The starting design is a 70-residue helical minibinder that lays its first and third helices against a winged helix-turn-helix transcriptional regulator.

Target: MGRDLFAVLAEPARRALLDELVAGERSVGELVAATGAAQPSVSKHLGVLADAGLVRVRAEGARRIYALDPTPLGAVDRWLAPYRAAADRRLEVLERRLDAVAAAEGVPGGHETRRDARRPTDVMRRGRSRRRDA

Starting binder: SLSHLSRAERRRIRINAARPEIRRLFAERGAREGDPVPARAANDPDAQQEFLDFLQWFLDFRDRLNGVDQ

Predicted complex (target, then binder):
């Protein structure tokens, strides 16, 4: 379940379907209309999401109605916690450095983060050719 | 300063600032535990960027589910 959840959510098309379901349940036809994706693709992704426990399906006459089931997201959130913590630590360190610079220069409360928030990853320059699986 | 930005915008800045540490953690966990990220993806910049996009999306998505959207 945990391993498969990352693979399931790594696909942007499946994330787009989940985004639509945040506001309420949707039929397959409504999801096709909202995303602009082909119906066989939408149906396939919904099947993967259902197998992963991220959506529930019920019949309403001839239509199938999908709703978000957030239950598995707790495991994803726990798995992501170290990455979230790294992001929190990095910004906290930056803000302290900016405060220290401002105090040393006598400029109270200045926070200029724009330059520091830019592109910390020189290593990524050669790998900028992108392959989007979406 | 960051006080004028939405929660999602502040999150994007945090993730971007922490990209080297996040990539290191991603590679370490993928290589070590048979994690859902394949070992090849741990060294693939496109897979790394895909993970960063997923992280941003997931945290924003969680906030929307909880009604914390700015």
């Amino acid at each position: 379940m945990g391993r498969d959840l990352f693979a399931v959510l790594a696909e942007p098309a499946r994330r787009a379907l989940l985004d639509e379901l945040v506001a309420g349940e949707r039929s397959v036809g409504e999801l096709v209309a909202a995303t602009g994706a082909a119906q066989p693709s939408v149906s396939k992704h919904l099947g993967v999401l259902a197998d992963a426990g991220l959506v529930r399906v019920r019949a309403e006459g001839a239509r199938r109605i999908y709703a978000l089931d957030p239950t598995p997201l707790g495991a994803v959130d726990r798995w992501l916690a170290p990455y979230r913590a790294a992001a929190d630590r990095r910004l906290e360190v930056l803000e302290r450095r900016l405060d220290a610079v401002a105090a040393a220069e006598g400029v109270p409360g200045g926070h200029e983060t724009r330059r520091d928030a830019r592109r910390p990853t020189d290593v990524m320059r050669r790998g900028r050719s992108r392959r989007r699986d979406a | 300063s960051l006080s004028h930005l939405s929660r999602a915008e502040r999150r994007r800045i945090r993730i971007n600032a922490a990209r080297p540490e996040i990539r290191r953690l991603f590679a370490e966990r993928g290589a070590r535990e048979g994690d859902p990220v394949p070992a090849r993806a741990a060294n693939d910049p496109d897979a790394q960027q895909e993970f960063l996009d997923f992280l941003q999306w997931f945290l924003d998505f969680r906030d929307r589910l909880n009604g914390v959207d700015q």

The binder's third helix presents Phe51, Phe54, Leu55, Trp57, Phe58 and Phe61 to a largely hydrophobic target surface that includes Phe6, Leu9, Leu18, Leu73 and Leu80. Its first helix follows the target from Trp79 to Leu91. Every structure and binding outcome here is a computed prediction, with nothing measured in an assay. Each candidate is made from, and compared with, the best design so far, the incumbent.

## D46Y

The binder's Asp46, in the third helix, has no lasting contact with the target. Does D46Y raise binding?

It doesn't; predicted binding is flat. Tyrosine finds no steady partner either, which probably explains the indifference. The starting design stays.

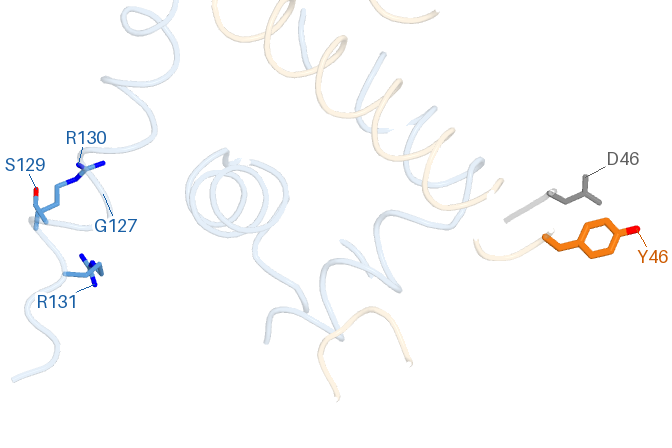
D46Y, with the old side chain gray, the new one orange, and target residues Gly127, Ser129, Arg130 and Arg131 blue. Throughout, dashed lines are the polar contacts of just the one model drawn; some don't hold up in repeat predictions, and the text doesn't count them.

## F61L

Farther along that helix, Phe61 nestles among the target's Leu18, Val22, Leu68 and Leu73. How is binding affected by F61L?

It isn't, really, in the prediction, so Phe61 stays. Leucine reaches only Val22, while the binder's Phe54 picks up target Val76. A smaller hydrophobic side chain apparently suffices.

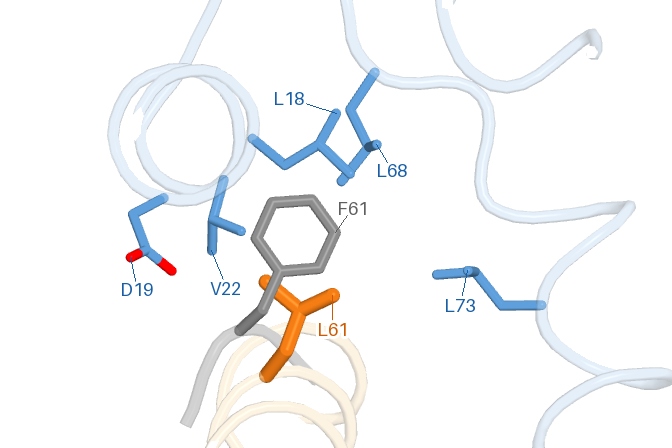
F61L among target Leu18, Asp19, Val22, Leu68 and Leu73.

## F51I, W57A, R62H and L65P

In the third helix, Phe51 touches target Trp79, Leu80 and Tyr83, and Trp57 lies against target Leu9, Arg15 and Leu18 while hydrogen-bonding to Asp19. Arg62 pairs with target Asp77, and Leu65 meets target Val22 and Leu68. What do F51I, W57A, R62H and L65P together do to the interaction?

They are predicted to loosen it greatly, and are dropped. The binder can no longer be placed reliably, so there are no new contacts to read. Losing the tryptophan ring and putting proline in a helix are both plausible causes.

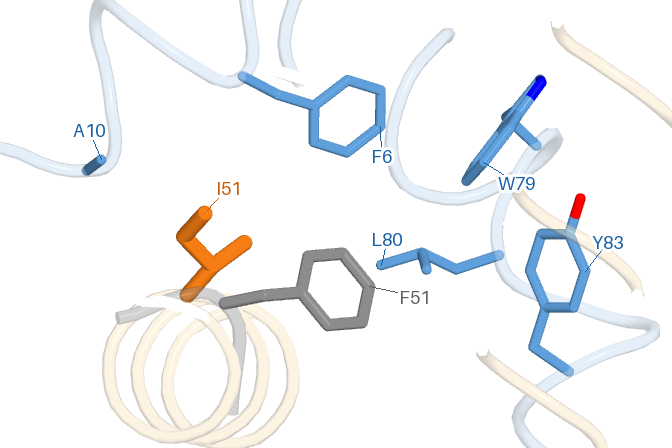
F51I with target Phe6, Ala10, Trp79, Leu80 and Tyr83.

## F26A

Phe26, in the binder's first helix, leans on target Tyr83. What would you anticipate from F26A?

The prediction is an improvement, and this candidate becomes the incumbent. Alanine only grazes Tyr83, but the binder's Asp35 gains a salt bridge to target Arg3, and its Val37 meets target Arg3 and Trp79. Some neighbouring contacts go, yet removing the ring may let this region settle more favorably.

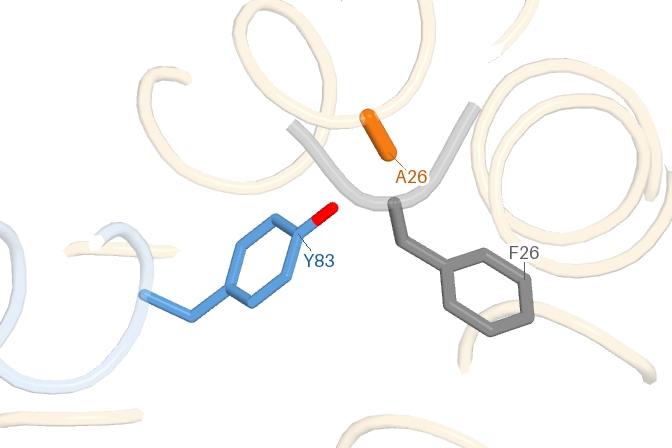
F26A beside target Tyr83.

## D35N

Asp35, in a binder loop, now holds that salt bridge to target Arg3. Is D35N worth synthesizing for tighter binding?

No, it is expected to bind worse, so Asp35 stays. Asparagine still hydrogen-bonds to Arg3, but the binder's Val37 leaves target Trp79. With the shape so similar, the lost charge is the likely cause.

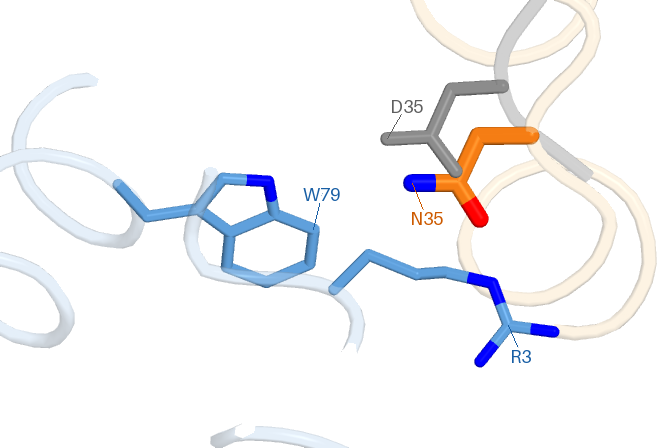
D35N with target Arg3 and Trp79.

## L65F

Near the end of the third helix, the incumbent's Leu65 touches target Leu68. Does L65F strengthen or weaken the complex?

It does neither, as modelled, and is set aside. Phenylalanine also reaches target Val22 and Pro70, but wider coverage at this edge seems to add little.

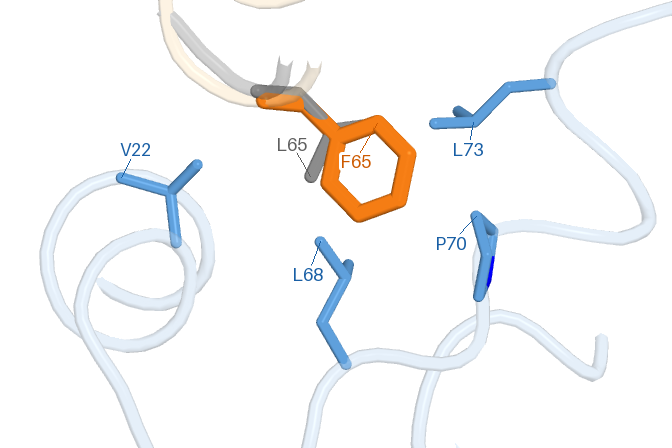
L65F with target Val22, Leu68, Pro70 and Leu73.

## D35Y

Back in the binder's loop, Asp35 still pairs with target Arg3. Does D35Y raise binding?

It doesn't; it lowers predicted binding, and the incumbent stands. Tyrosine hydrogen-bonds to the target backbone at Gly2 and Arg3 and spreads over Phe6 and Trp79, while the binder's Val37 loses its hold on Arg3 and Trp79. As with asparagine, neutral contacts apparently fail to replace the charge pair.

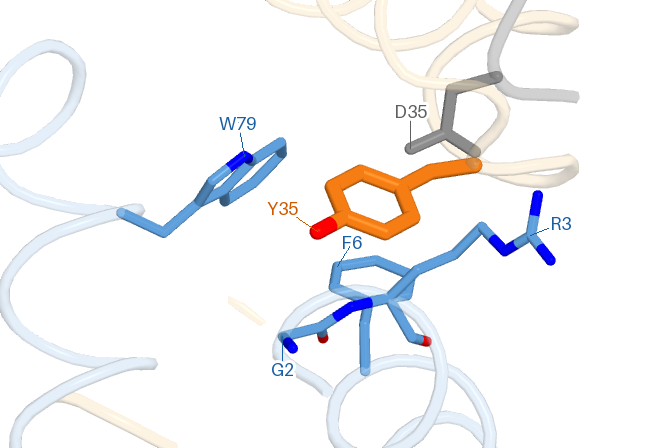
D35Y, with the old binder laid onto the new pose, near target Gly2, Arg3, Phe6 and Trp79.

## P38A

Pro38, in the binder's second helix, only brushes target Trp79 and Tyr83. How does P38A affect binding?

Positively, by prediction, and the swap joins F26A in the incumbent. Alanine itself hardly reaches Tyr83, but the binder's Asp35 gains a hydrogen bond to target Trp79, and its Glu50 meets target Phe6. Lifting proline's backbone constraint may let the neighbours fit better.

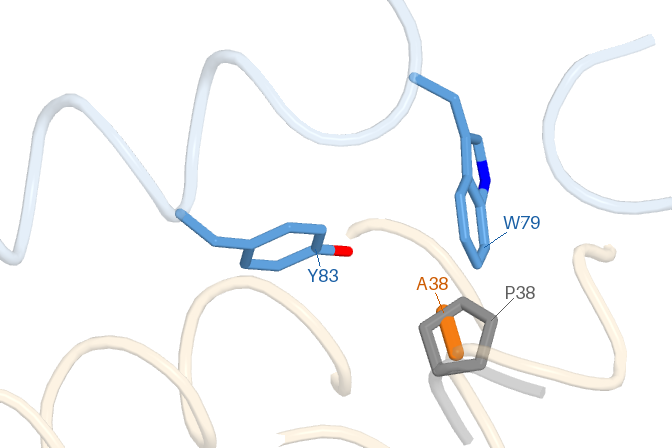
P38A near target Trp79 and Tyr83.

## D35N, F54W, R62E and R64Y

The binder's Asp35 touches target Arg3 and Trp79, and its Phe54 sits among target Phe6, Leu9, Val76 and Leu80. Its Arg62 and Arg64 form salt bridges with target Asp77 and Asp19, respectively. What do D35N, F54W, R62E and R64Y do to the interaction?

They loosen the modelled interaction sharply, and none is kept. The binder shifts, though Trp54 retains the old ring's partners. Glu62 pairs with target Arg84 but faces the like charge of Asp77, and Tyr64 gives up the Asp19 bridge. Disturbed charge pairing may contribute, but no swap can be singled out.

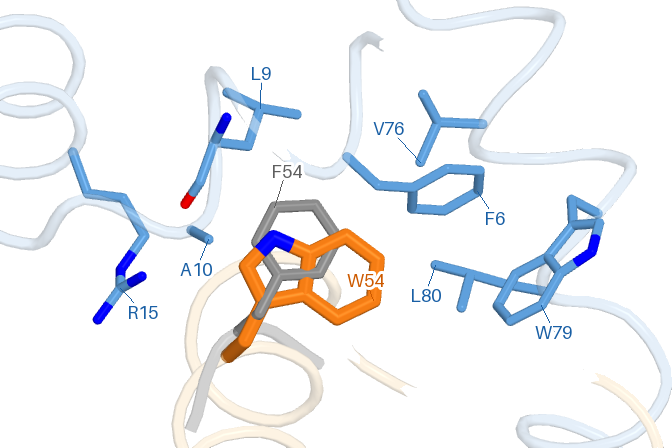
F54W with target Phe6, Leu9, Ala10, Arg15, Val76, Trp79 and Leu80.

## E33D

Glu33, at the end of the binder's first helix, has no regular target partner. What would you expect from E33D?

Essentially no change is predicted, and Glu33 stays. Aspartate keeps the charge and likewise engages nothing, so the target probably senses little difference.

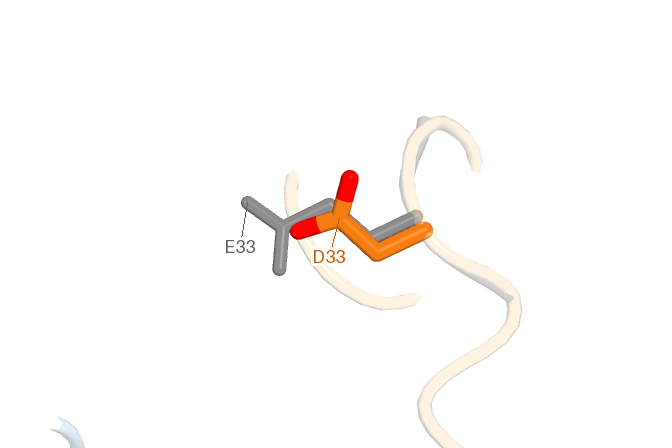
E33D, with no target residue close enough to draw.

## L55D

Leu55, midway along the third helix, rests against target Leu80 and Tyr83. Is L55D worth making if the goal is tighter binding?

No, it is predicted to bind far worse, and Leu55 stays. Aspartate keeps Leu80 and even forms a salt bridge with target Arg84, but loses Tyr83. Stripping water from a charge in this hydrophobic patch likely costs more than the bridge returns.

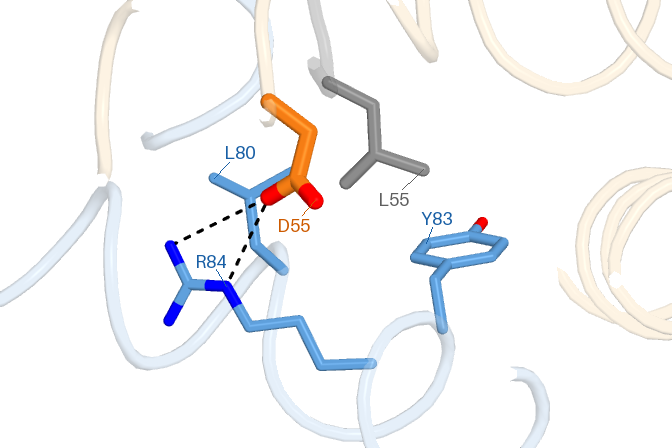
L55D with target Leu80, Tyr83 and Arg84.

## E50F, F54L, L55F and F61Y

Along the same helix, Glu50 touches target Phe6, Phe54 and Leu55 flank target Leu80, and Phe61 covers the patch around target Leu18. Do E50F, F54L, L55F and F61Y strengthen or weaken the complex?

They weaken the predicted complex severely and are discarded. Phe50 moves to target Ala10, and Leu54 loses target Val76 and Leu80, although Phe55 adds target Arg84 and Tyr61 hydrogen-bonds to Leu18's backbone. The reshaped face may fit poorly despite remaining hydrophobic.

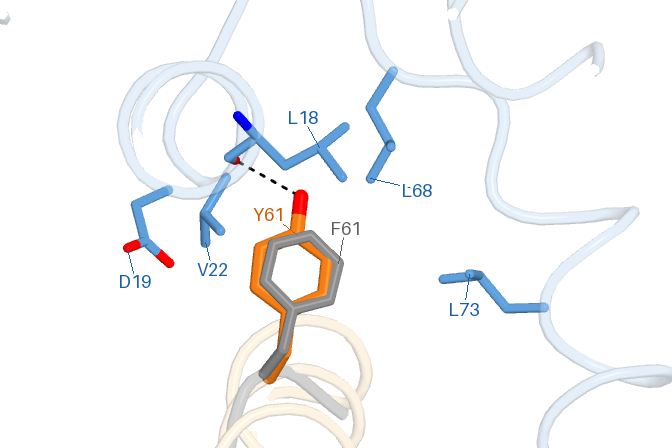
F61Y among target Leu18, Asp19, Val22, Leu68 and Leu73.

## V37D

Val37, in the binder's second helix, lies against target Phe6 and Trp79. Does V37D raise binding?

It doesn't; computed binding falls, so Val37 stays. Aspartate scarcely reaches Phe6 and leaves Trp79, and the binder's Asp35 slips off target Arg3. These aromatic rings presumably prefer a nonpolar neighbour.

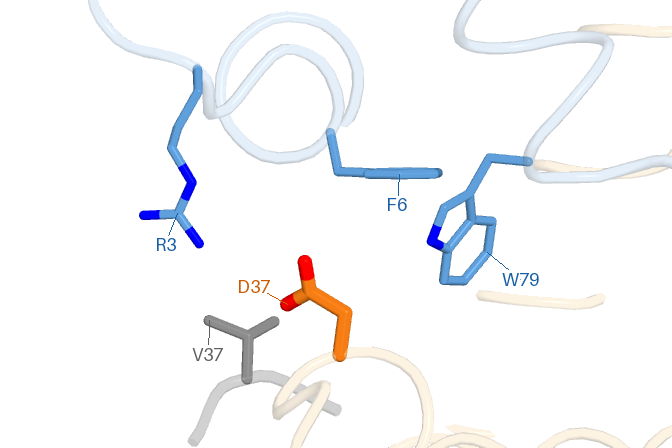
V37D with target Arg3, Phe6 and Trp79.

## A8R, I13V, R29A and R62Q

In the first helix, Ala8 has no steady partner, Ile13 skims target Leu94, and Arg29 hydrogen-bonds to target Tyr83 and the backbone of Trp79. In the third, Arg62 pairs with target Asp77 but sits near the positive Arg84. How is binding affected by A8R, I13V, R29A and R62Q?

Positively, in the prediction, and all four enter the incumbent. Arg8 and Val13 remain peripheral, Ala29 gives up the hydrogen bonds, and Gln62 hydrogen-bonds to both Asp77 and Arg84. The binder's Phe54 also gains target Trp79. Relief of charge repulsion is a plausible reason, though R62Q is not tested alone.

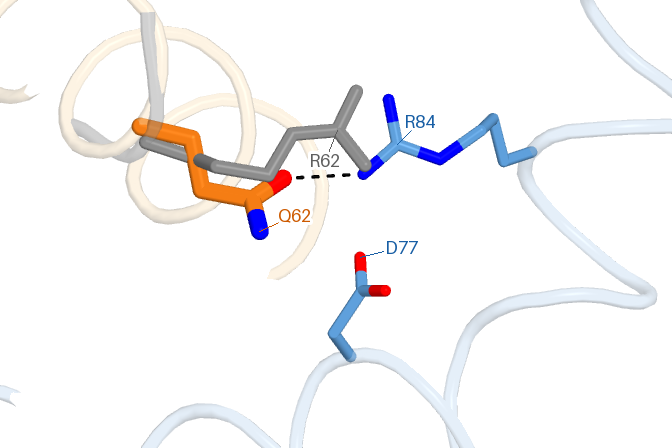
R62Q with target Asp77 and Arg84.

## A29L, L59F, F61W and R64H

The binder's Ala29 lightly touches target Tyr83, and its Leu59 rests on target Arg84. Phe61 occupies the patch around target Leu18, and Arg64 bridges to target Asp19. What do A29L, L59F, F61W and R64H do to the interaction?

They are predicted to loosen it greatly, and the incumbent holds. Leu29, Phe59 and Trp61 each reach more of the target, but His64 loses the Asp19 bridge, and the binder's Glu21 loses its bridge to target Arg89. Added bulk and lost charge pairs may both matter.

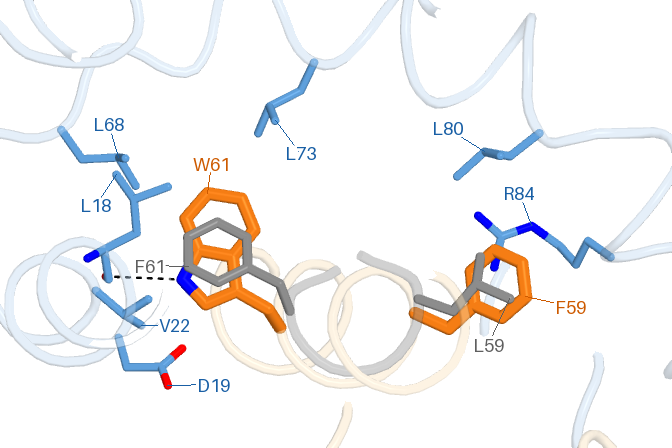
F61W and L59F with target Leu18, Asp19, Val22, Leu68, Leu73, Leu80 and Arg84.

## L2Y, R14K, E21G and F54R

Near the binder's start, Leu2 touches target Leu94. In the first helix, Arg14 meets target Ala87 and Leu91, and Glu21 pairs with target Arg89. Phe54 fills the hollow lined by target Phe6, Leu9, Val76, Trp79 and Leu80. What would you anticipate from L2Y, R14K, E21G and F54R?

A steep decline is predicted, and none is carried forward. The binder moves: Lys14 pairs with target Asp88, but Tyr2 makes only glancing contact and Gly21 nothing steady. Arg54 abandons Val76, Trp79 and Leu80 and approaches the target's positive Arg15. That charge is a likely contributor, though the swaps cannot be separated.

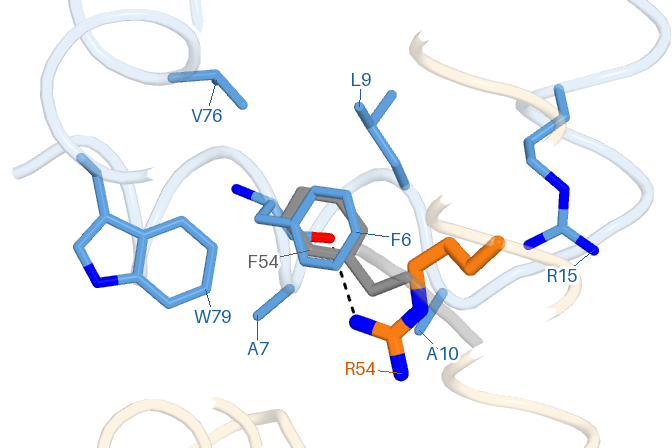
F54R with target Phe6, Ala7, Leu9, Ala10, Arg15, Val76 and Trp79.

## What the target wants

The best design carries A8R, I13V, F26A, R29A, P38A and R62Q. It is predicted to bind far better than the start, with a confidently modelled interface.

Final binder: SLSHLSRRERRRVRINAARPEIRRLAAEAGAREGDPVAARAANDPDAQQEFLDFLQWFLDFQDRLNGVDQ

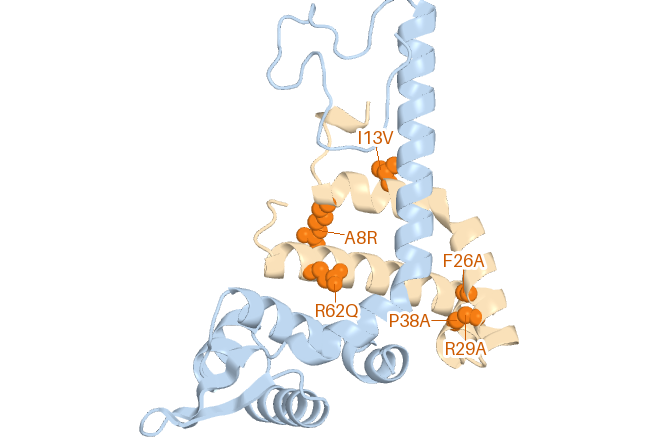
The final complex, with the target pale blue, the binder pale orange, and side chains that differ from the start as orange spheres.

The predictions favor a hydrophobic face on the binder's third helix, built from Phe51, Phe54, Leu55, Trp57, Phe58 and Phe61, with leucine tolerated at 61 and phenylalanine at nearby 65. Around it, the best design matches polar partners: Trp57 and Arg64 with target Asp19, Glu21 with target Arg89, and a neutral Gln62 between target Asp77 and Arg84.

Near the target's Arg3, Phe6, Trp79 and Tyr83, the predictions favor alanine at binder positions 26 and 38, aspartate at 35, and a nonpolar side chain at 37. They disfavor negative charge at 37 or 55. Less certainly, since the evidence comes from combined swaps, they also disfavor charge at 54, proline in the third helix, and losing Trp57 or Arg64. Extra bulk that simply touches more of the target brings no reliable predicted gain.